Researcher: What is the target?

Modeller: It is a methylated-DNA--[protein]-cysteine S-methyltransferase from Actinomycetota, possibly a single domain of that protein. The binder is an antibody Fv. All structures and binding outcomes here are computed predictions, not measurements.

Researcher: The target sequence is: MNKVAEFSSPFGNMFIAFNELGITGSALTQTTSLDQFCEKTKNFTGAGCEKISSLPQRLLKALTLWGKKHDDSGLIFDFGSSTSFQQNVWNACLAIPFGSTLSYGELAALVKNPKAARAVGSALGVNPFLILIPCHRVIGSDGNLGGYAGGINLKSFLLEVEEAK

The starting design is: VH: EVQLVESGGGLIQPGGSLRLSCVVSGFSLRSNQMSWIRQAPGKGLEWVSVIRSSGKTYYADSVKGRFTISRDSSQNTLYLQMNSLRAEDTAVYYCARGGKAFNAWGQGTLVTVSS VL: DIQMTQSPSPLSASVGDRVTITCQASQDIGSRLNWYQQKPGKAPKLLIHDASSLYAGVPSRFSGSGSGTDFTFTISSLQPEDIATYYCQQGYDLPRTFGGGTKVEIK

Structure prediction before any mutation:
């Protein structure tokens, strides 16, 4: 059973899904409905969602540190049934500095599969932890933004906000 | 396979001008912030300038009004135009990817300002 | 401008020692503190970003901690290839500013 609450972030208002093991999903409320977000979270975790009015204090504290201080050390993710490759890619994204980018090829080299730029792109495309796991920081070596699970306009917006702050 | 290669350094008299170039490969300037950072011989690192992805530019007070950062995205080249050079501008100049943390660096080009 | 004060400088240690370098910011910078390694004649290299996050490909013997104004960089077991000058740098505000550096030498 996932619980879902809202959190006001520097990028806009967010849905946060979580269970007893950790965060199970995140997205901007401007880009998805609660029903769509819960359906995606159900498909990822195999469990439904219950909307609640407020985040638990430990999670709220961790998200506030992330939002105000760019400190993600308190964020604990439940990666569910994702593959080892997907988890390696998502963890490599966490190593990309705020306000910086890497290419898909650079990220593929980090997960020790330098020929796997397309597979890296596919893993990034199914990232259920939008913004919290910063896959928007991965772009083409030619400067093309490529794809993004929240859409290309959102990817551009996130990169612009990170540069400004 | 990310590379940044600076050129255009050399010996110049005070009051003179130089233009530094930084050719990048393995990534594009189009969607990246880029910075110049310098290091006087035997001294520490000093941030000089940044150009954001949008093209907006910022400068250290010590160079403001004299230096201009720019780019040509079609040639994947970053520039630093340095005018009214002073002895204290003597340094190795690095181009770097980033605007907050600098995650890729060139090997630098030496600028010496001396009469 | 945010002043960054680094200590010690220089630092001598033996292979295998735990090495600790501190960095103090003149104001609260949150966790926006980065660490670089510079070997003689080479460009700096990013090791740690945002106080504690290991940059991609950096060995796990390097670590960072702190927030606010006080930050610590640690090499858990010094290796011969770790001889370098280490710099802290704040990414909080413009102009970006660096500490004065800590040259790490082998005894």
């Amino acid at each position: 059973m996932n619980k879902v609450a809202e959190f006001s972030s520097p990028f806009g208002n967010m849905f946060i899904a979580f269970n007893e093991l950790g965060i199970t999903g995140s997205a901007l409320t401007q880009t998805t409905s609660l029903d769509q977000f819960c359906e995606k979270t159900k498909n990822f975790t195999g469990a439904g969602c219950e909307k609640i009015s407020s985040l638990p204090q430990r999670l709220l504290k961790a998200l506030t540190l992330w939002g105000k201080k760019h400190d993600d050390s308190g964020l604990i993710f439940d990666f569910g049934s994702s593959t080892s490759f997907q988890q390696n890619v998502w963890n490599a994204c966490l190593a990309i500095p705020f306000g910086s980018t890497l290419s898909y090829g650079e990220l593929a080299a980090l997960v020790k599969n330098p020929k796997a730029a397309r597979a890296v792109g596919s893993a990034l495309g199914v990232n259920p932890f939008l913004i919290l796991i910063p896959c928007h920081r991965v772009i083409g070596s030619d400067g093309n933004l490529g794809g993004y699970a929240g859409g290309i306009n959102l990817k551009s917006f996130l990169l612009e906000v990170e540069e400004a702050k | 396979e990310v590379q940044l290669v600076e050129s255009g350094g050399g010996l110049i008299q005070p009051g003179g001008s130089l233009r530094l170039s930084c050719v990048v490969s393995g990534f594009s300037l189009r969607s990246n912030q880029m910075s110049w950072i310098r290091q006087a011989p035997g001294k520490g690192l000093e941030w000089v300038s940044v150009i954001r992805s949008s093209g907006k530019t910022y400068y250290a007070d010590s160079v403001k009004g004299r230096f201009t950062i720019s780019r040509d995205s079609s040639q994947n080249t970053l520039y630093l135009q340095m005018n009214s050079l002073r002895a204290e501008d003597t340094a190795v100049y690095y181009c770097a990817r980033g605007g907050k943390a600098f995650n890729a660096w060139g090997q630098g080009t030496l600028v010496t300002v001396s009469s | 401008d945010i002043q960054m004060t680094q200590s010690p400088s220089p630092l001598s240690a033996s292979v295998g020692d735990r090495v600790t370098i501190t960095c103090q910011a003149s104001q609260d910078i949150g966790s926006r503190l980065n660490w670089y390694q510079q070997k003689p004649g080479k460009a700096p290299k990013l090791l740690i970003h945002d106080a504690s996050s290991l940059y991609a490909g950096v060995p796990s013997r390097f670590s960072g901690s702190g927030s606010g104004t006080d930050f610590t960089f640690t090499i858990s077991s010094l290796q011969p290839e770790d001889i370098a000058t280490y710099y802290c740098q704040q990414g909080y505000d413009l102009p970006r500013t660096f500490g004065g550096g800590t040259k790490v030498e082998i005894k």

Where does the Fv sit?

Modeller: It covers the target stretch from A95 to T101, the helical residues E106 and L110, the loop around D142, the region from K69 to D71, and the C-terminal end through K165. Numbering runs sequentially along each chain, without an antibody scheme. Binder residues carry VH or VL, and residues without a chain label belong to the target.

Researcher: What does the substitution VH S31E, in CDR-H1, do?

Modeller: Predicted binding is about the same, so the starting design remains the current lead. The serine hydrogen-bonds to the backbone of G143, whereas glutamate lies against I139, G143 and L145. The extra reach may roughly repay the lost bond, but these neighbours offer the charge no partner.

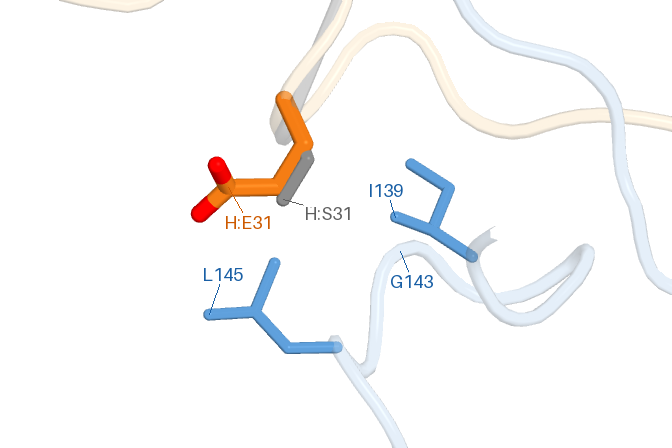
VH S31E beside target I139, G143 and L145, with the old side chain gray, the new one orange and the target's residues blue. Here and below, any dashes link polar atoms that lie close in one sampled model; the text counts only contacts that most of the models share.

Researcher: What about VH N103F, in CDR-H3?

Modeller: This candidate has stronger predicted binding and becomes the current lead. Asparagine only grazes S100, T101 and L102, while phenylalanine rests on P97 and S100. Aromatic rings pack well against proline, so better filling of this space is a plausible cause.

The nearby hydrogen bonds also rearrange. The backbone of VH S31 now bonds to T101, and VH R97 bonds to that residue's backbone. Meanwhile VH S28 loses its bond to S141, VH S31 its bond to G143, and VH N32 its bond to T101.

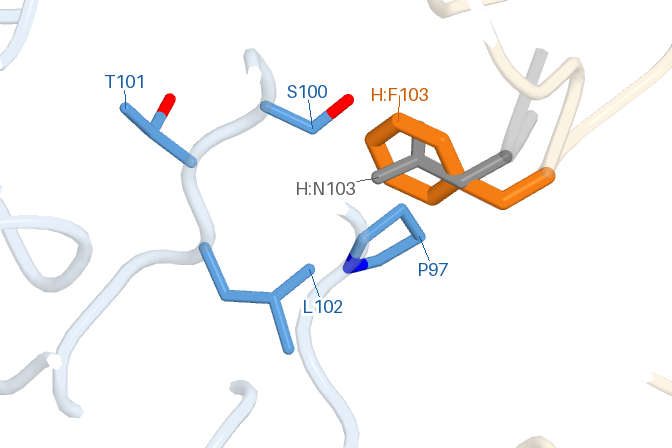
VH N103F with target P97, S100, T101 and L102.

Researcher: How does VH G98L, in the same loop, fare?

Modeller: Predicted binding is far weaker, and the substitution is dropped. The glycine makes only a glancing contact with S100. With leucine, the complex cannot be modelled reliably, so there are no new contacts to interpret. Leucine may be too bulky, or the loop may need a backbone shape that glycine adopts more easily.

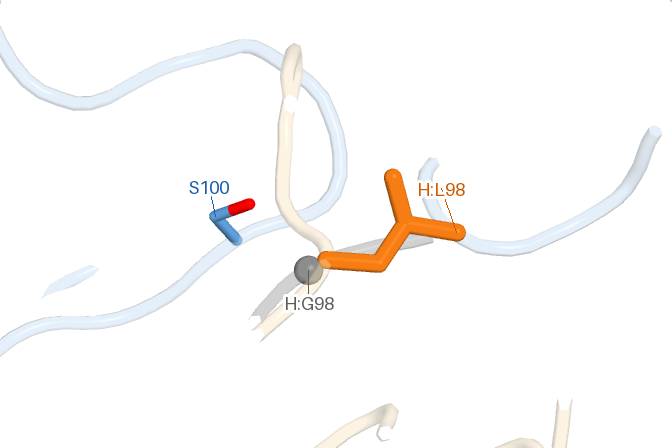
VH G98L, laid onto the earlier design's pose, with target S100.

Researcher: And VL D28F, in CDR-L1?

Modeller: There is little change in predicted binding, and the current lead stays. Aspartate forms a salt bridge with K69, while phenylalanine packs against that lysine, whose long hydrocarbon stem can support a ring. Elsewhere, VH S28 comes away from D142. The salt bridge appears to be replaceable.

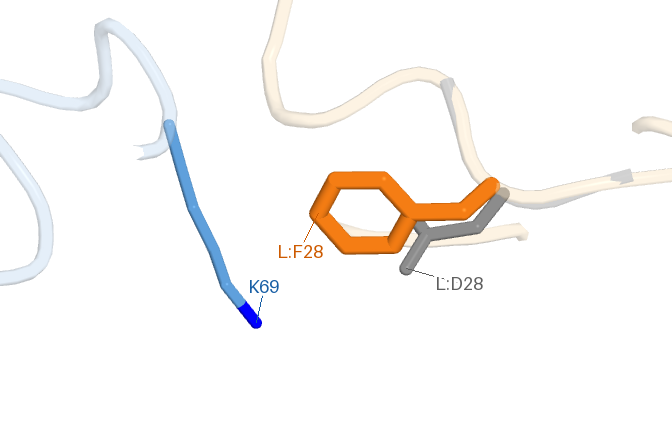
VL D28F with target K69.

Researcher: What happens with VH S31V?

Modeller: The candidate is level with the current lead in predicted binding and is not kept. The backbone hydrogen bond from this position to T101 disappears, and valine settles against I139 and G143. VH R30 gains a bond to the backbone of D142, while VH S28 stops packing on that residue. As with glutamate, more contact near I139 brings no net benefit.

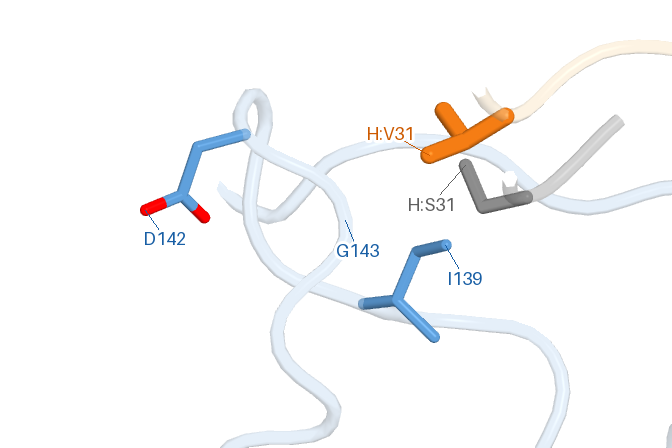
VH S31V with target I139, D142 and G143.

Researcher: How about VL D93S, in CDR-L3?

Modeller: Predicted binding hardly moves, so aspartate stays. It forms a salt bridge with K165, whereas serine has no persistent contact with the target. VH R52 also loses its packing on A164. A charge pair exposed to water often contributes little, which could explain why this one is not missed.

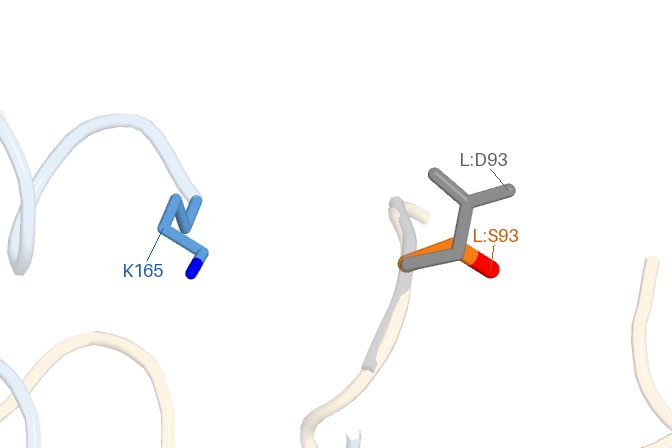
VL D93S with target K165.

Researcher: What does VL D28P give?

Modeller: It leaves predicted binding essentially unchanged and is set aside. Proline gives up the salt bridge with K69 and makes no lasting contact in its place. Together with the phenylalanine result, this suggests that the position adds little to the interface.

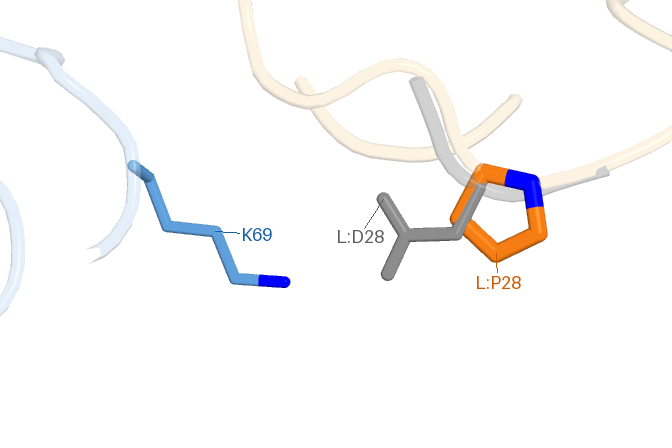
VL D28P with target K69.

Researcher: What is the effect of VH Q33A, in CDR-H1?

Modeller: Predicted binding is comparable, and the current lead keeps its glutamine. That side chain hydrogen-bonds to the backbone of G99 and lies against E163, while alanine merely brushes E163. The bond from VH R97 to the backbone of T101 goes too. The contacts don't explain why these losses cost so little.

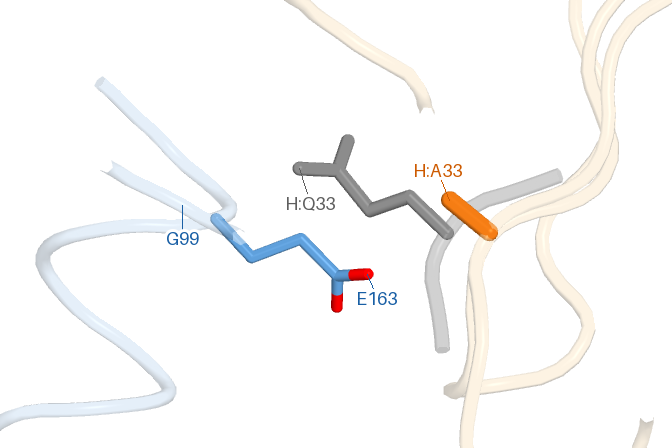
VH Q33A with target G99 and E163.

Researcher: And VL L54I, in CDR-L2?

Modeller: It makes no real difference to predicted binding and is not carried forward. Both side chains are hydrophobic, and either residue scarcely reaches A95. Elsewhere, VL Y55 gains packing on P97, while VH A101 loses contact with P97 and VH R52 with A164. These shifts may simply offset one another.

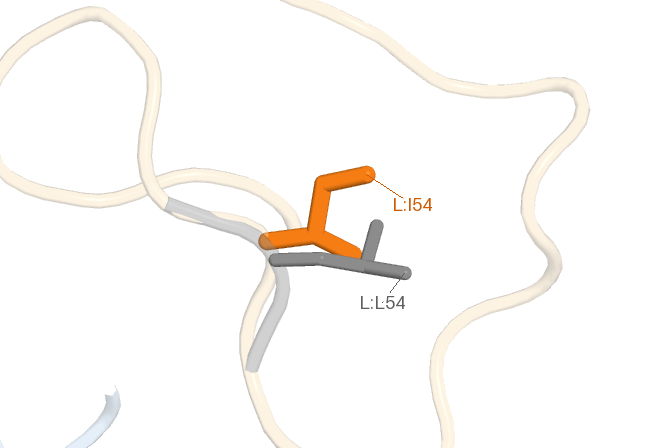
VL L54I, with no target residue close enough to be drawn.

Researcher: How does VH R52K, in CDR-H2, compare?

Modeller: Predicted binding is stronger, and the current lead now carries VH N103F + VH R52K. Arginine lies against E163 and A164, whereas lysine hydrogen-bonds to the backbone of E163. The positive charge is conserved, so geometry is the likelier explanation: lysine's compact amino group may reach a backbone carbonyl more readily than arginine's broad, flat tip. The gain comes despite the loss of the backbone bond from VH S31 to T101.

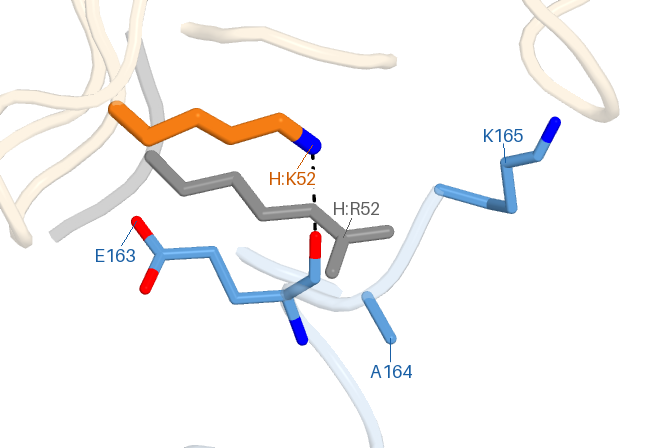
VH R52K with target E163, A164 and K165.

Researcher: What comes of VL L54R?

Modeller: Predicted binding stays much as it is, and so does the current lead. Arginine, like leucine and isoleucine, remains at the very edge of contact with A95. The position seems too peripheral for added length or charge to matter.

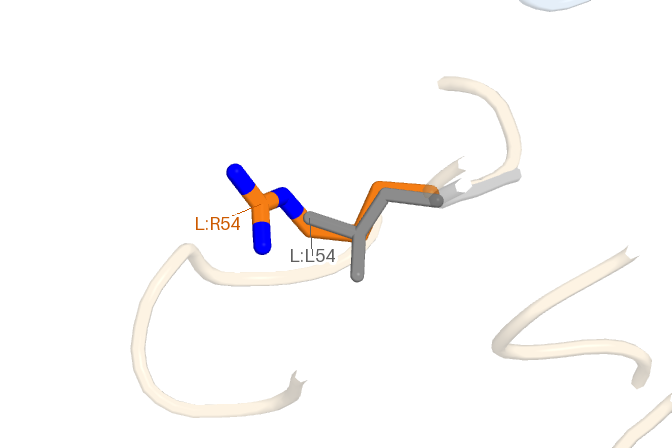
VL L54R, with no target residue near enough to be shown.

Researcher: What about VL R96Y, in CDR-L3?

Modeller: This candidate is weaker in predicted binding, so arginine is retained. It hydrogen-bonds to the backbone of K165, which tyrosine only skims. VH F103 picks up packing on L102, but that does not compensate. A long, flexible, positively charged donor probably suits the backbone oxygens at the target's end better than a rigid ring does.

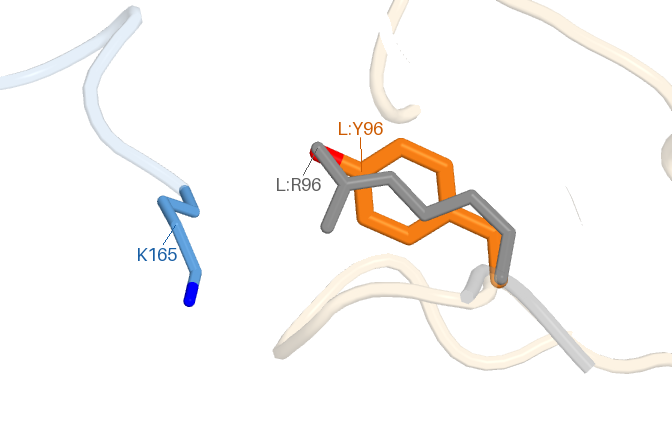
VL R96Y with target K165.

Researcher: And VL S31I, in CDR-L1?

Modeller: It gives stronger predicted binding and joins VH N103F + VH R52K in the current lead. The serine hydrogen-bonds to the backbone of K69, through both its own backbone and its side chain, and packs on D71. Isoleucine keeps only the packing on D71, while the backbone bond from VH S31 to T101 returns.

The branched side chain may cover D71 better, or it may let the Fv settle slightly differently. The contacts alone don't decide this, but they show that giving up hydrogen bonds need not hurt.

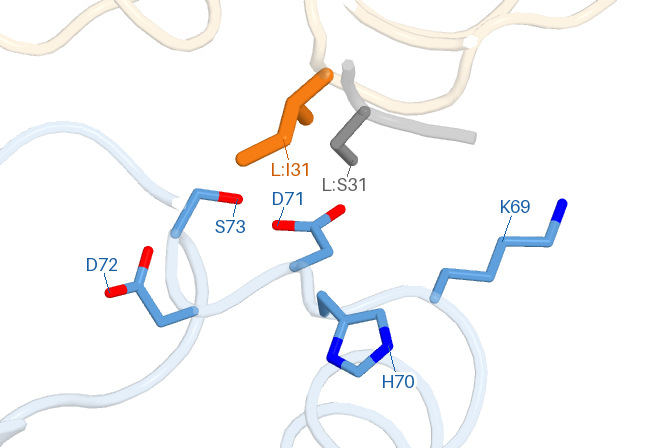
VL S31I with target K69, H70, D71, D72 and S73.

Researcher: What does VH S28N, in CDR-H1, do?

Modeller: Predicted binding is similar, and the substitution is not adopted. Serine rests against D142. Asparagine does too, and adds a hydrogen bond to its backbone, but the bond from VH S31 to T101 is lost. One polar contact may just be standing in for another.

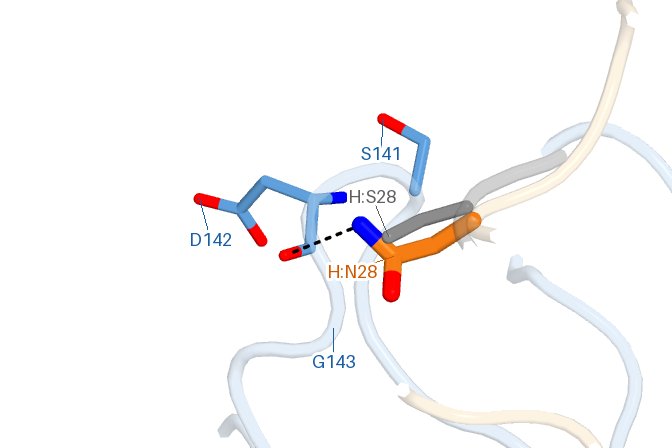
VH S28N with target S141, D142 and G143.

Researcher: How does VL H49I, in the framework, fare?

Modeller: Predicted binding becomes far weaker, and histidine stays. It hydrogen-bonds to the backbone of A95 and packs on both A95 and P97. Isoleucine has no side-chain donor and retains only the contact with P97. Its neighbour VL D50 also loses a hydrogen bond to the backbone of F98. Histidine's flat, polar ring seems to secure this part of the interface in a way that hydrophobic bulk cannot.

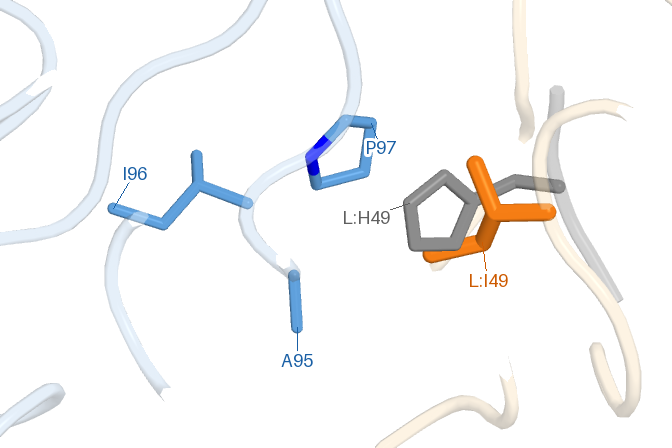
VL H49I with target A95, I96 and P97.

Researcher: And VH S28V?

Modeller: No appreciable change in predicted binding follows, so the current lead stands. Valine lies against D142 just as serine does. Since asparagine is also neutral, this position appears to accept small polar and nonpolar residues alike.

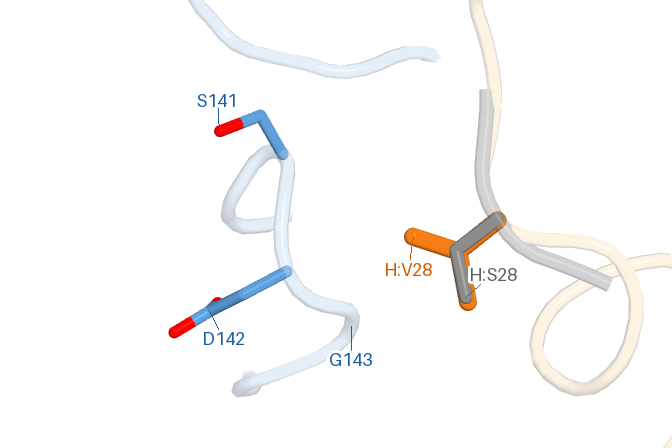
VH S28V with target S141, D142 and G143.

Researcher: Which design is best overall?

Modeller: It is VH N103F + VH R52K + VL S31I, with far stronger predicted binding than the start and a confidently modelled interface. In this complex, VH F103 rests on S100, VH K52 bonds to the backbones of E163 and K165, and VL I31 lies against D71.

Its sequence is: VH: EVQLVESGGGLIQPGGSLRLSCVVSGFSLRSNQMSWIRQAPGKGLEWVSVIKSSGKTYYADSVKGRFTISRDSSQNTLYLQMNSLRAEDTAVYYCARGGKAFFAWGQGTLVTVSS VL: DIQMTQSPSPLSASVGDRVTITCQASQDIGIRLNWYQQKPGKAPKLLIHDASSLYAGVPSRFSGSGSGTDFTFTISSLQPEDIATYYCQQGYDLPRTFGGGTKVEIK

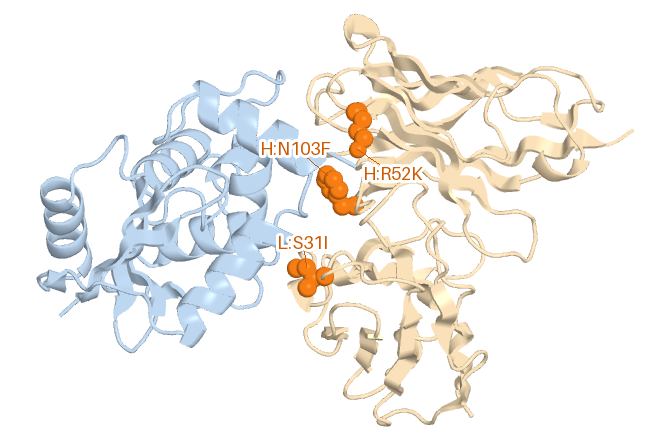
The whole final complex, with the target pale blue, the binder pale orange and the side chains that differ from the start as orange spheres.

Researcher: What does this target want from a binder?

Modeller: The predictions favor hydrogen bonds to its exposed backbone, supported by well-placed packing. Along A95 to T101, that means a ring able to both pack and donate a bond, as histidine does at VL 49, and an aromatic residue at VH 103. At the target's C-terminal end, they favor long, positive donors: lysine at VH 52 and arginine at VL 96. Beside D71, they prefer isoleucine to serine at VL 31.

VH R97 pairs with E106, and VH S53 and VH K100 engage the C-terminal end, but their importance is untested. The substitutions tried at VH 28, 31 and 33 and at VL 28, 54 and 93 change little, even when they remove a salt bridge. The predictions argue against bulk in place of VH G98, a purely hydrophobic replacement for VL H49, and an aromatic ring in place of VL R96.